# Side-chain changes in a nanobody against a Eucalyptus grandis S-protein homolog

Target, an S-protein homolog from Eucalyptus grandis: MVDEPVVSVVSALPKGSQAMQIRCKRDGSTAAVIDQALSAGQGCSWAATEKALYRCEAVWARKFAAWEAFQPSRDAGQARVLWRVTEEGFFLRVNGTGWVRKAVWETE

Starting nanobody, numbered sequentially: EVQLVESGGGLVQAGGSLRLFCAASGFTFRRSSLAWLRQAPGKRREWVALIAALDLTAYADSVKDRFTISRDNAKNTVSLQMNSLKPEDTAIYFCARRRRRRADLWGQGTQVTVSS

Computed backbone of the complex, before any changes:
Amino acid sequence: MVDEPVVSVVSALPKGSQAMQIRCKRDGSTAAVIDQALSAGQGCSWAATEKALYRCEAVWARKFAAWEAFQPSRDAGQARVLWRVTEEGFFLRVNGTGWVRKAVWETE
Amino acid sequence: EVQLVESGGGLVQAGGSLRLFCAASGFTFRRSSLAWLRQAPGKRREWVALIAALDLTAYADSVKDRFTISRDNAKNTVSLQMNSLKPEDTAIYFCARRRRRRADLWGQGTQVTVSS
């Protein structure tokens, strides 16, 4: 039973590079559930309300991205929702074994 | 109609400060990513600052720690506080909306001139 899915975001950005700034909010809320820096290899997590949409933004090395880190239609029924952030984009863990890129960094 | 209108430019001595404003209309402001860019005479337009839909900010290295971008969703404005101005900051400053990794709406620009 999944009362509160846990959403996790892990930085897999190059070791020694700038920290990634990340902010996540429940849709419609003014308060962030995540607002912090992540160095390479670090992660963060929060317990999601299963029927709520959560959006995240990240900034790293003059790049930014925004993505839907928890989406009820996609993620309902999952106890864990795991994101891996690389230079190539934002990868969602699927089927326990694979990764699918759902977002990319935007550059100027 | 969909518009961005810049204001607040002017002449200022080096070391001084200016605040630029960008008024937005005709689109959903609170979830938009907004940027300031600038173009000096004879140079390519370069980005200066970004404020993303959830208010994360990013800055060009040349202005980091001197400029601050902010947004007022109640007034549909984005502003750029520019401190410790240098002659190299002289440029026309543009407000832009970013969508799908590109600026898709631009203002007319406001001139900032920094005298030594």

All structures and outcomes described here came from computation, and none was measured in the laboratory.

## R98I

In the starting nanobody, the first parent sequence, R98 of CDR3 hydrogen-bonded to the backbone of target T107. With isoleucine there, the candidate was predicted to bind more weakly and was set aside. No reliable complex emerged, possibly because isoleucine lacks arginine's reach and side-chain hydrogen-bond donors.

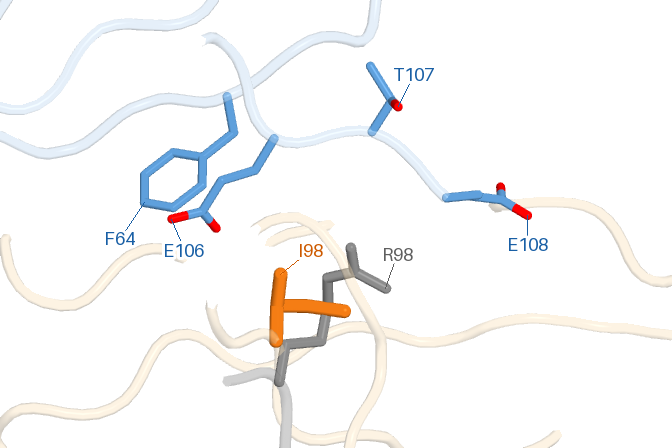
R98I near target F64 and E106 to E108, with the old side chain gray, the new one orange and target residues blue. The close-ups each come from a single predicted structure, whose polar contacts are dashed; the text goes by what most predictions agree on, which may be fewer bonds.

## A52L

A52, in CDR2, only grazed target E57. The calculation favored leucine, and this candidate became the parent sequence. L52 lay against target E57 and F64, suggesting that it filled space alanine had left empty beside the aromatic ring.

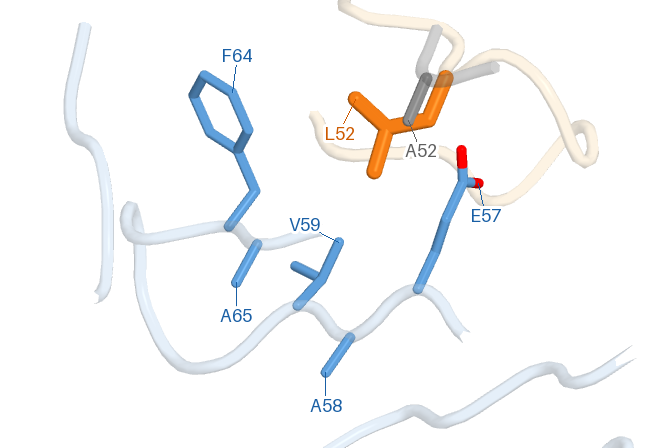
A52L beside target E57, V59 and F64.

## L52V + L54D

Binder L52 rested on target E57 and F64. Nearby, L54 covered target R23, K25 and R55 to E57, with backbone hydrogen bonds to R23 and E57. The double change was strongly disfavored by the calculation and gave no dependable binding geometry. Valine may have been too short, and aspartate costly to bury despite the basic residues around it, but their effects could not be separated.

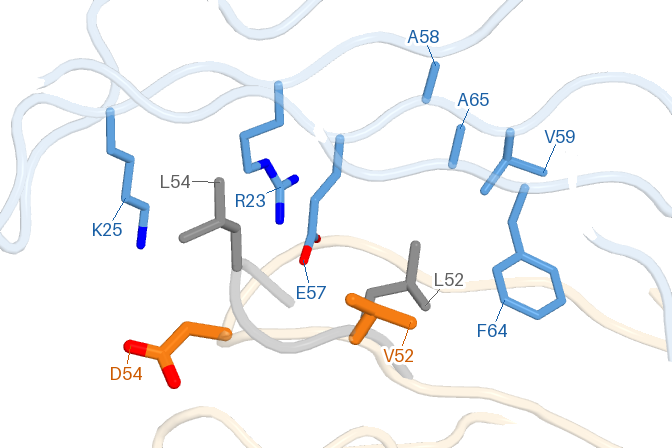
L52V + L54D laid onto the parent sequence's pose, near target R23, K25, E57 and F64.

## L54N

This candidate changed only L54, the binder's cover for target R23, K25 and R55 to E57. It was expected to be a much weaker binder and could not be placed with confidence. Asparagine is close to leucine in size but polar, so the site probably needed a nonpolar surface against the hydrocarbon stems of its charged side chains.

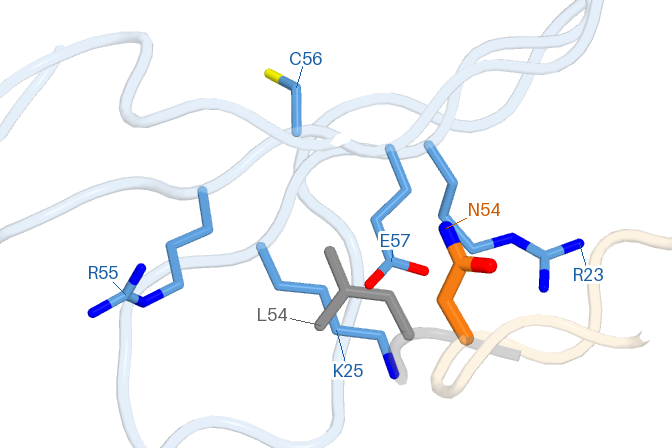
L54N among target R23, K25, R55 and E57.

## R101G

R101, in CDR3, leaned on target E106. Replacing it with glycine left predicted binding about the same, and the parent sequence was retained. G101 scarcely reached E106, so the arginine contact apparently contributed little.

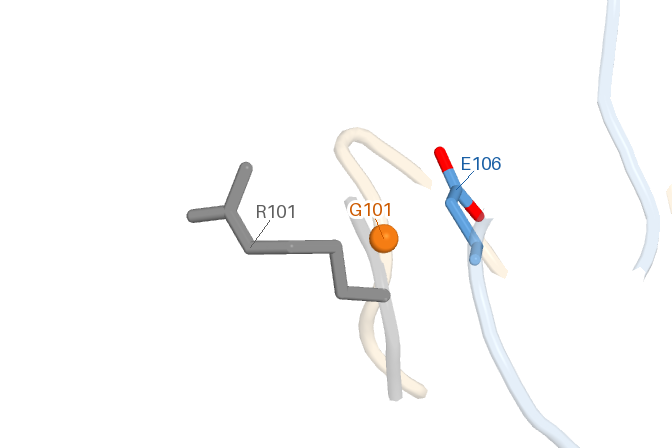
R101G next to target E106.

## A53V + A58V

In CDR2, A53 made a backbone hydrogen bond to target E57, while A58 just brushed target V59. The candidate with both valines was predicted to bind far more tightly and became the parent sequence.

V53 kept the backbone bond, and V58 settled against target V59, R62 and F64. Binder L54 lost contact with target R55, and binder D55 lost its backbone bond to target R23. The added nonpolar packing at 58 was a plausible source of the gain, although neither change was tested alone.

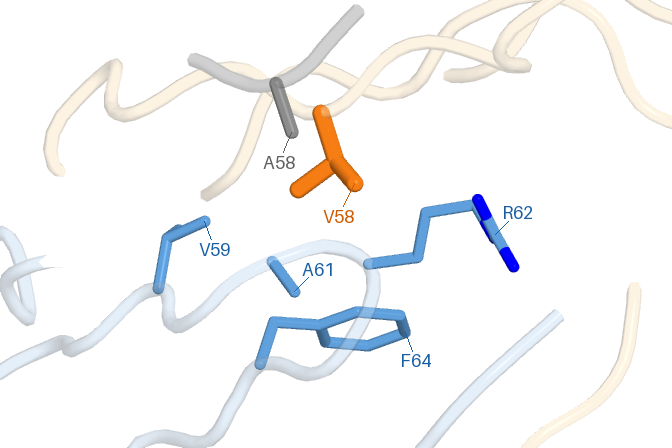
A58V facing target V59, R62 and F64.

## R31D + L54Y

R31, in CDR1, formed a salt bridge with target D27, and binder L54 lay over target R23, K25, C56 and E57. The calculation showed no clear preference, so neither change was kept. D31 made no lasting contact. Y54 preserved the backbone bonds and touched target R55 in place of C56, while binder L56 lost target I22. The site seemed to have room for a ring, though opposing effects could have cancelled.

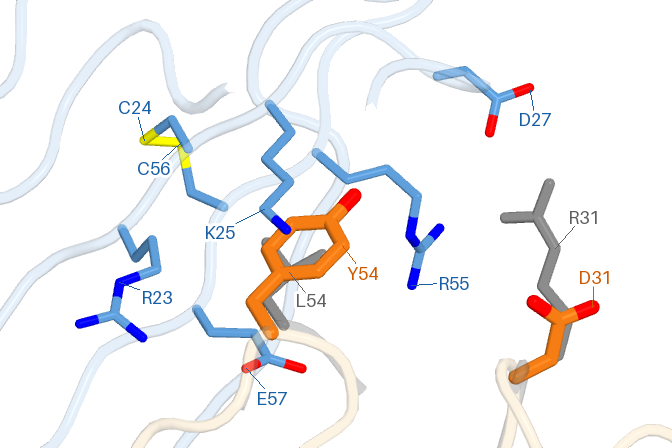
R31D + L54Y near target R23, K25, D27, R55 and E57.

## T57W + V58I

Binder T57 had only a glancing contact with target V59, whereas V58 fitted against target V59, R62 and F64. Enlarging both gave a candidate expected to be a far weaker binder. W57 gained no real contact, and I58 retained only V59. Either larger side chain may have unseated position 58 from a snug site.

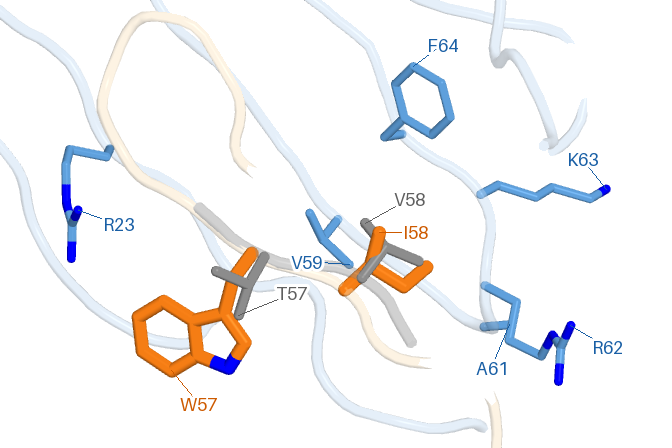
T57W + V58I near target V59, R62 and F64.

## L50I + L56Y

In CDR2, L50 touched target F64, and L56 spanned target I22, R23 and E57 to V59. This pair of changes was heavily disfavored by the calculation.

I50 still met F64. Y56 reached target Q21 and hydrogen-bonded to the I22 backbone, but lost E57 and A58. Binder V58 exchanged target V59 and R62 for E108, binder R98 lost its packing against E108, and binder R101 gained target V104. The interface appeared to have shifted, at a cost the new hydrogen bond did not repay.

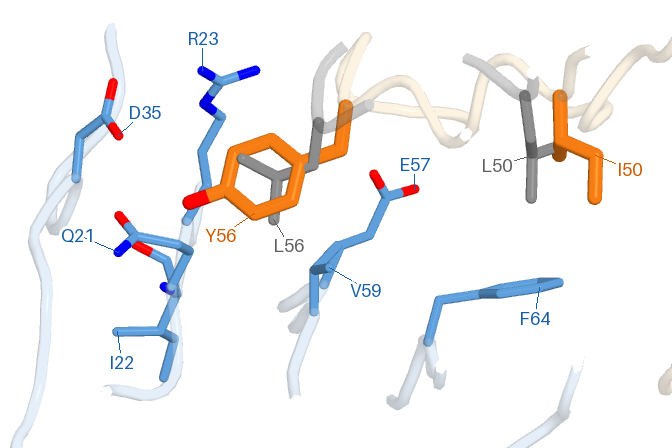
L50I + L56Y near target Q21, I22, E57, V59 and F64.

## R31Q

Binder R31, the salt-bridge partner of target D27, was changed alone to glutamine. Predicted binding was essentially unaltered, and the parent sequence stood. Q31 had no persistent target contact, so the bridge seemed dispensable, as solvent-exposed ion pairs often are.

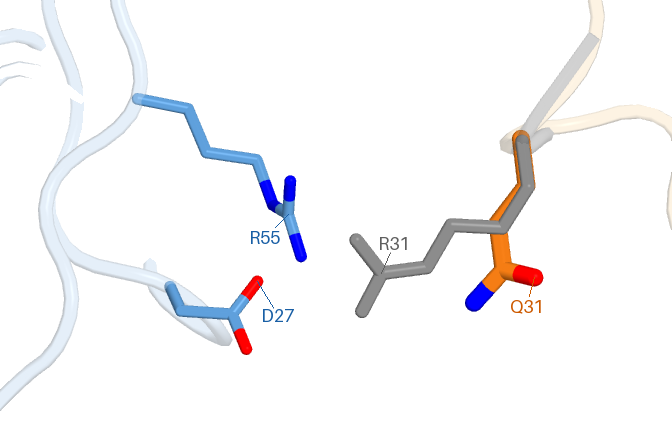
R31Q near target D27 and R55.

## S32F + L54F

S32, in CDR1, had no regular contact with the target, while binder L54 covered target R23, K25, C56 and E57. With phenylalanine at both positions, the candidate was expected to be a stronger binder, and it became the parent sequence.

F54 kept those contacts and the backbone bonds, and added target R55. Binder L56 traded target I22 for Q21, and the bridge from binder R31 to target D27 disappeared. A broad nonpolar ring plausibly suited the long side chains around position 54. F32 made no steady contact, but an indirect contribution could not be excluded.

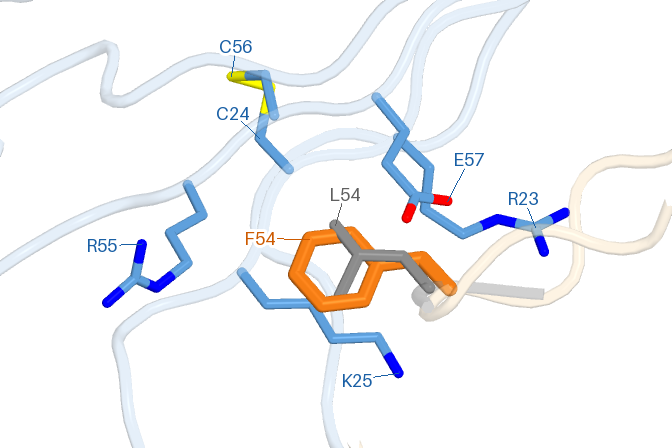
L54F among target R23, K25, R55 and E57.

## F54I + D55T

Binder F54 covered target R23, K25 and R55 to E57, and its neighbor D55 hardly met R23 and E57. The candidate was predicted to bind more weakly. Yet I54 kept the same partners, and T55 added a hydrogen bond to R23 and a backbone bond to E57. The contacts did not explain the loss.

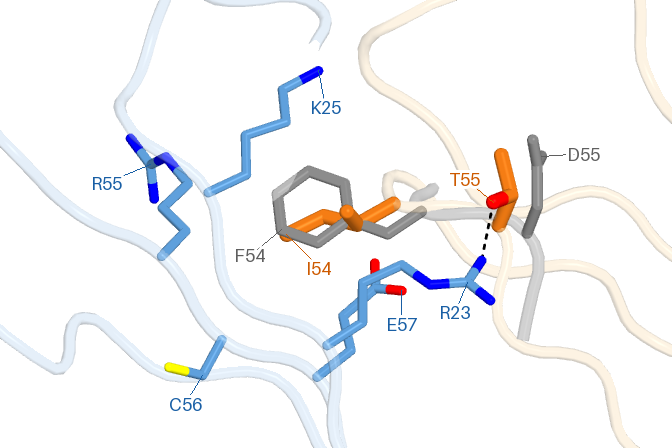
F54I + D55T beside target R23, K25, R55 and E57.

## F54P + R98Y

Besides its packing, binder F54 made backbone hydrogen bonds to target R23 and E57. Binder R98 by now lay against target F64 and formed salt bridges with E106 and E108. The calculation strongly disfavored the candidate and found no trustworthy pose. Proline lacks a backbone NH and tyrosine lacks a positive charge, so either could have broken a polar anchor.

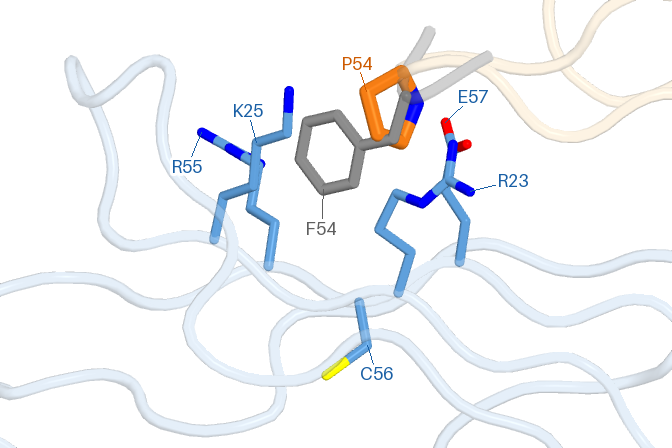
F54P laid onto the parent sequence's pose, near target R23, K25, R55 and E57.

## L52F + V58P

Both binder residues bordered target F64, with L52 also touching E57 and V58 touching V59 and R62. A much weaker binder was expected from this candidate, for which no convincing complex was obtained. Phenylalanine might have crowded the site, or proline might have distorted the binder's backbone.

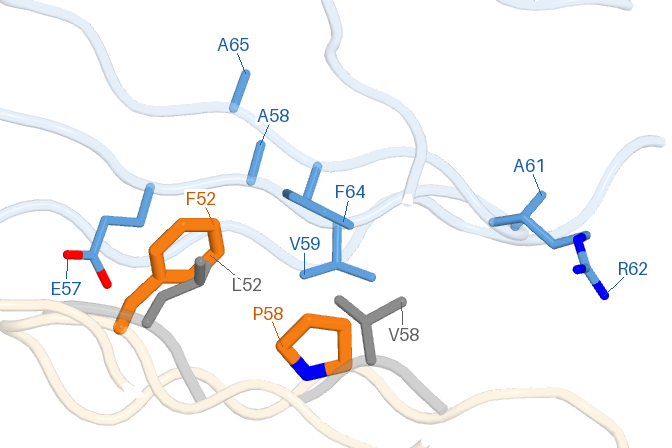
L52F + V58P around target E57, V59, R62 and F64.

## L52K

Binder L52, lodged against target E57 and F64, was changed to lysine. The candidate was predicted to bind far more weakly. K52 touched the same residues but formed no salt bridge with E57, so it probably brought an uncompensated charge into a site better suited to hydrocarbon.

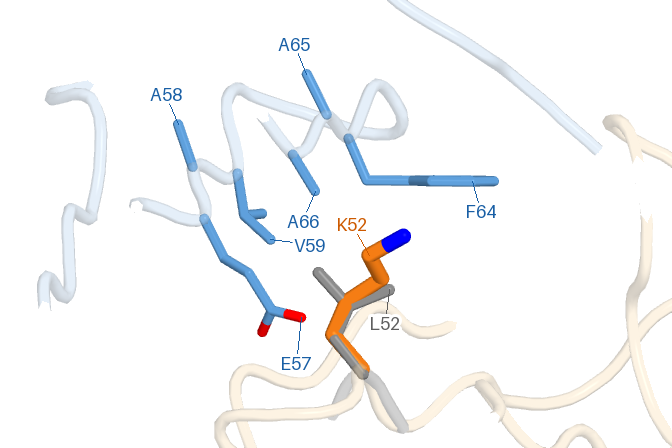
L52K beside target E57 and F64.

## L56F + Y59A

Binder L56 lay across target Q21, R23 and E57 to V59, and binder Y59 skimmed target R62. The calculation disfavored the double change. F56 gained target I22 but lost A58, and A59 made a backbone hydrogen bond to R62. The ring may have fitted less well than leucine, or removing the tyrosine may have cost CDR2 some support.

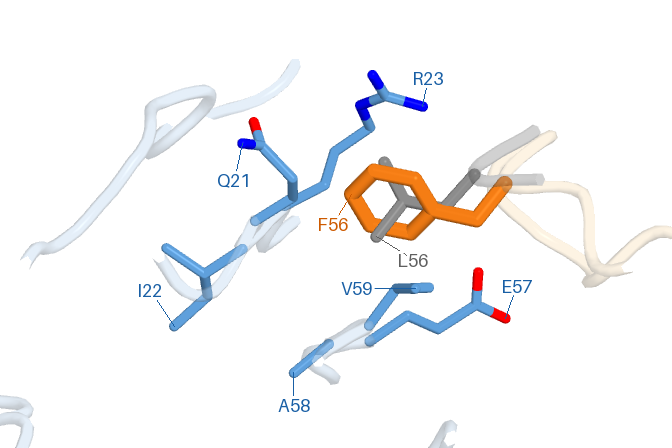
L56F near target Q21 to R23 and E57 to V59.

## The resulting design

The best design carried S32F + A52L + A53V + L54F + A58V. It was predicted to bind far more tightly than the starting nanobody, with a confidently modelled interface.

Its sequence: EVQLVESGGGLVQAGGSLRLFCAASGFTFRRFSLAWLRQAPGKRREWVALILVFDLTVYADSVKDRFTISRDNAKNTVSLQMNSLKPEDTAIYFCARRRRRRADLWGQGTQVTVSS

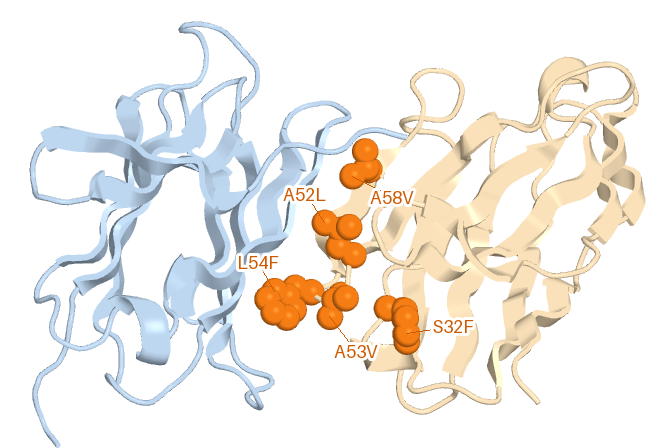
The final complex, with the target pale blue, the binder pale orange and side chains differing from the start as orange spheres.

## What the predictions favored against this target

CDR2 carried most of the modelled interface, laying nonpolar side chains across the target's strands. The predictions favored leucine at binder position 52, beside target E57 and F64, and a compact valine at 58, against target V59, R62 and F64. Position 54 called for a sizeable hydrophobic residue over target R23, K25 and R55, with phenylalanine in the best design. The backbone of binder V53 and F54 supplied hydrogen bonds, and binder L50 and L56 extended the packing.

Outside CDR2, the predictions favored keeping binder R98, which paired with target E106 and E108. Framework W47 also touched E108 but was never varied. Binder R31 and R101 appeared replaceable.

The clearest changes to avoid were lysine at binder position 52, asparagine at 54 and isoleucine at 98. Rings at 56, extra bulk at 57 and 58, aspartate at 54 and proline at 54 or 58 were also disfavored, though only in paired changes. Charged as this surface was, the predictions rewarded well-fitted nonpolar side chains more than added hydrogen bonds.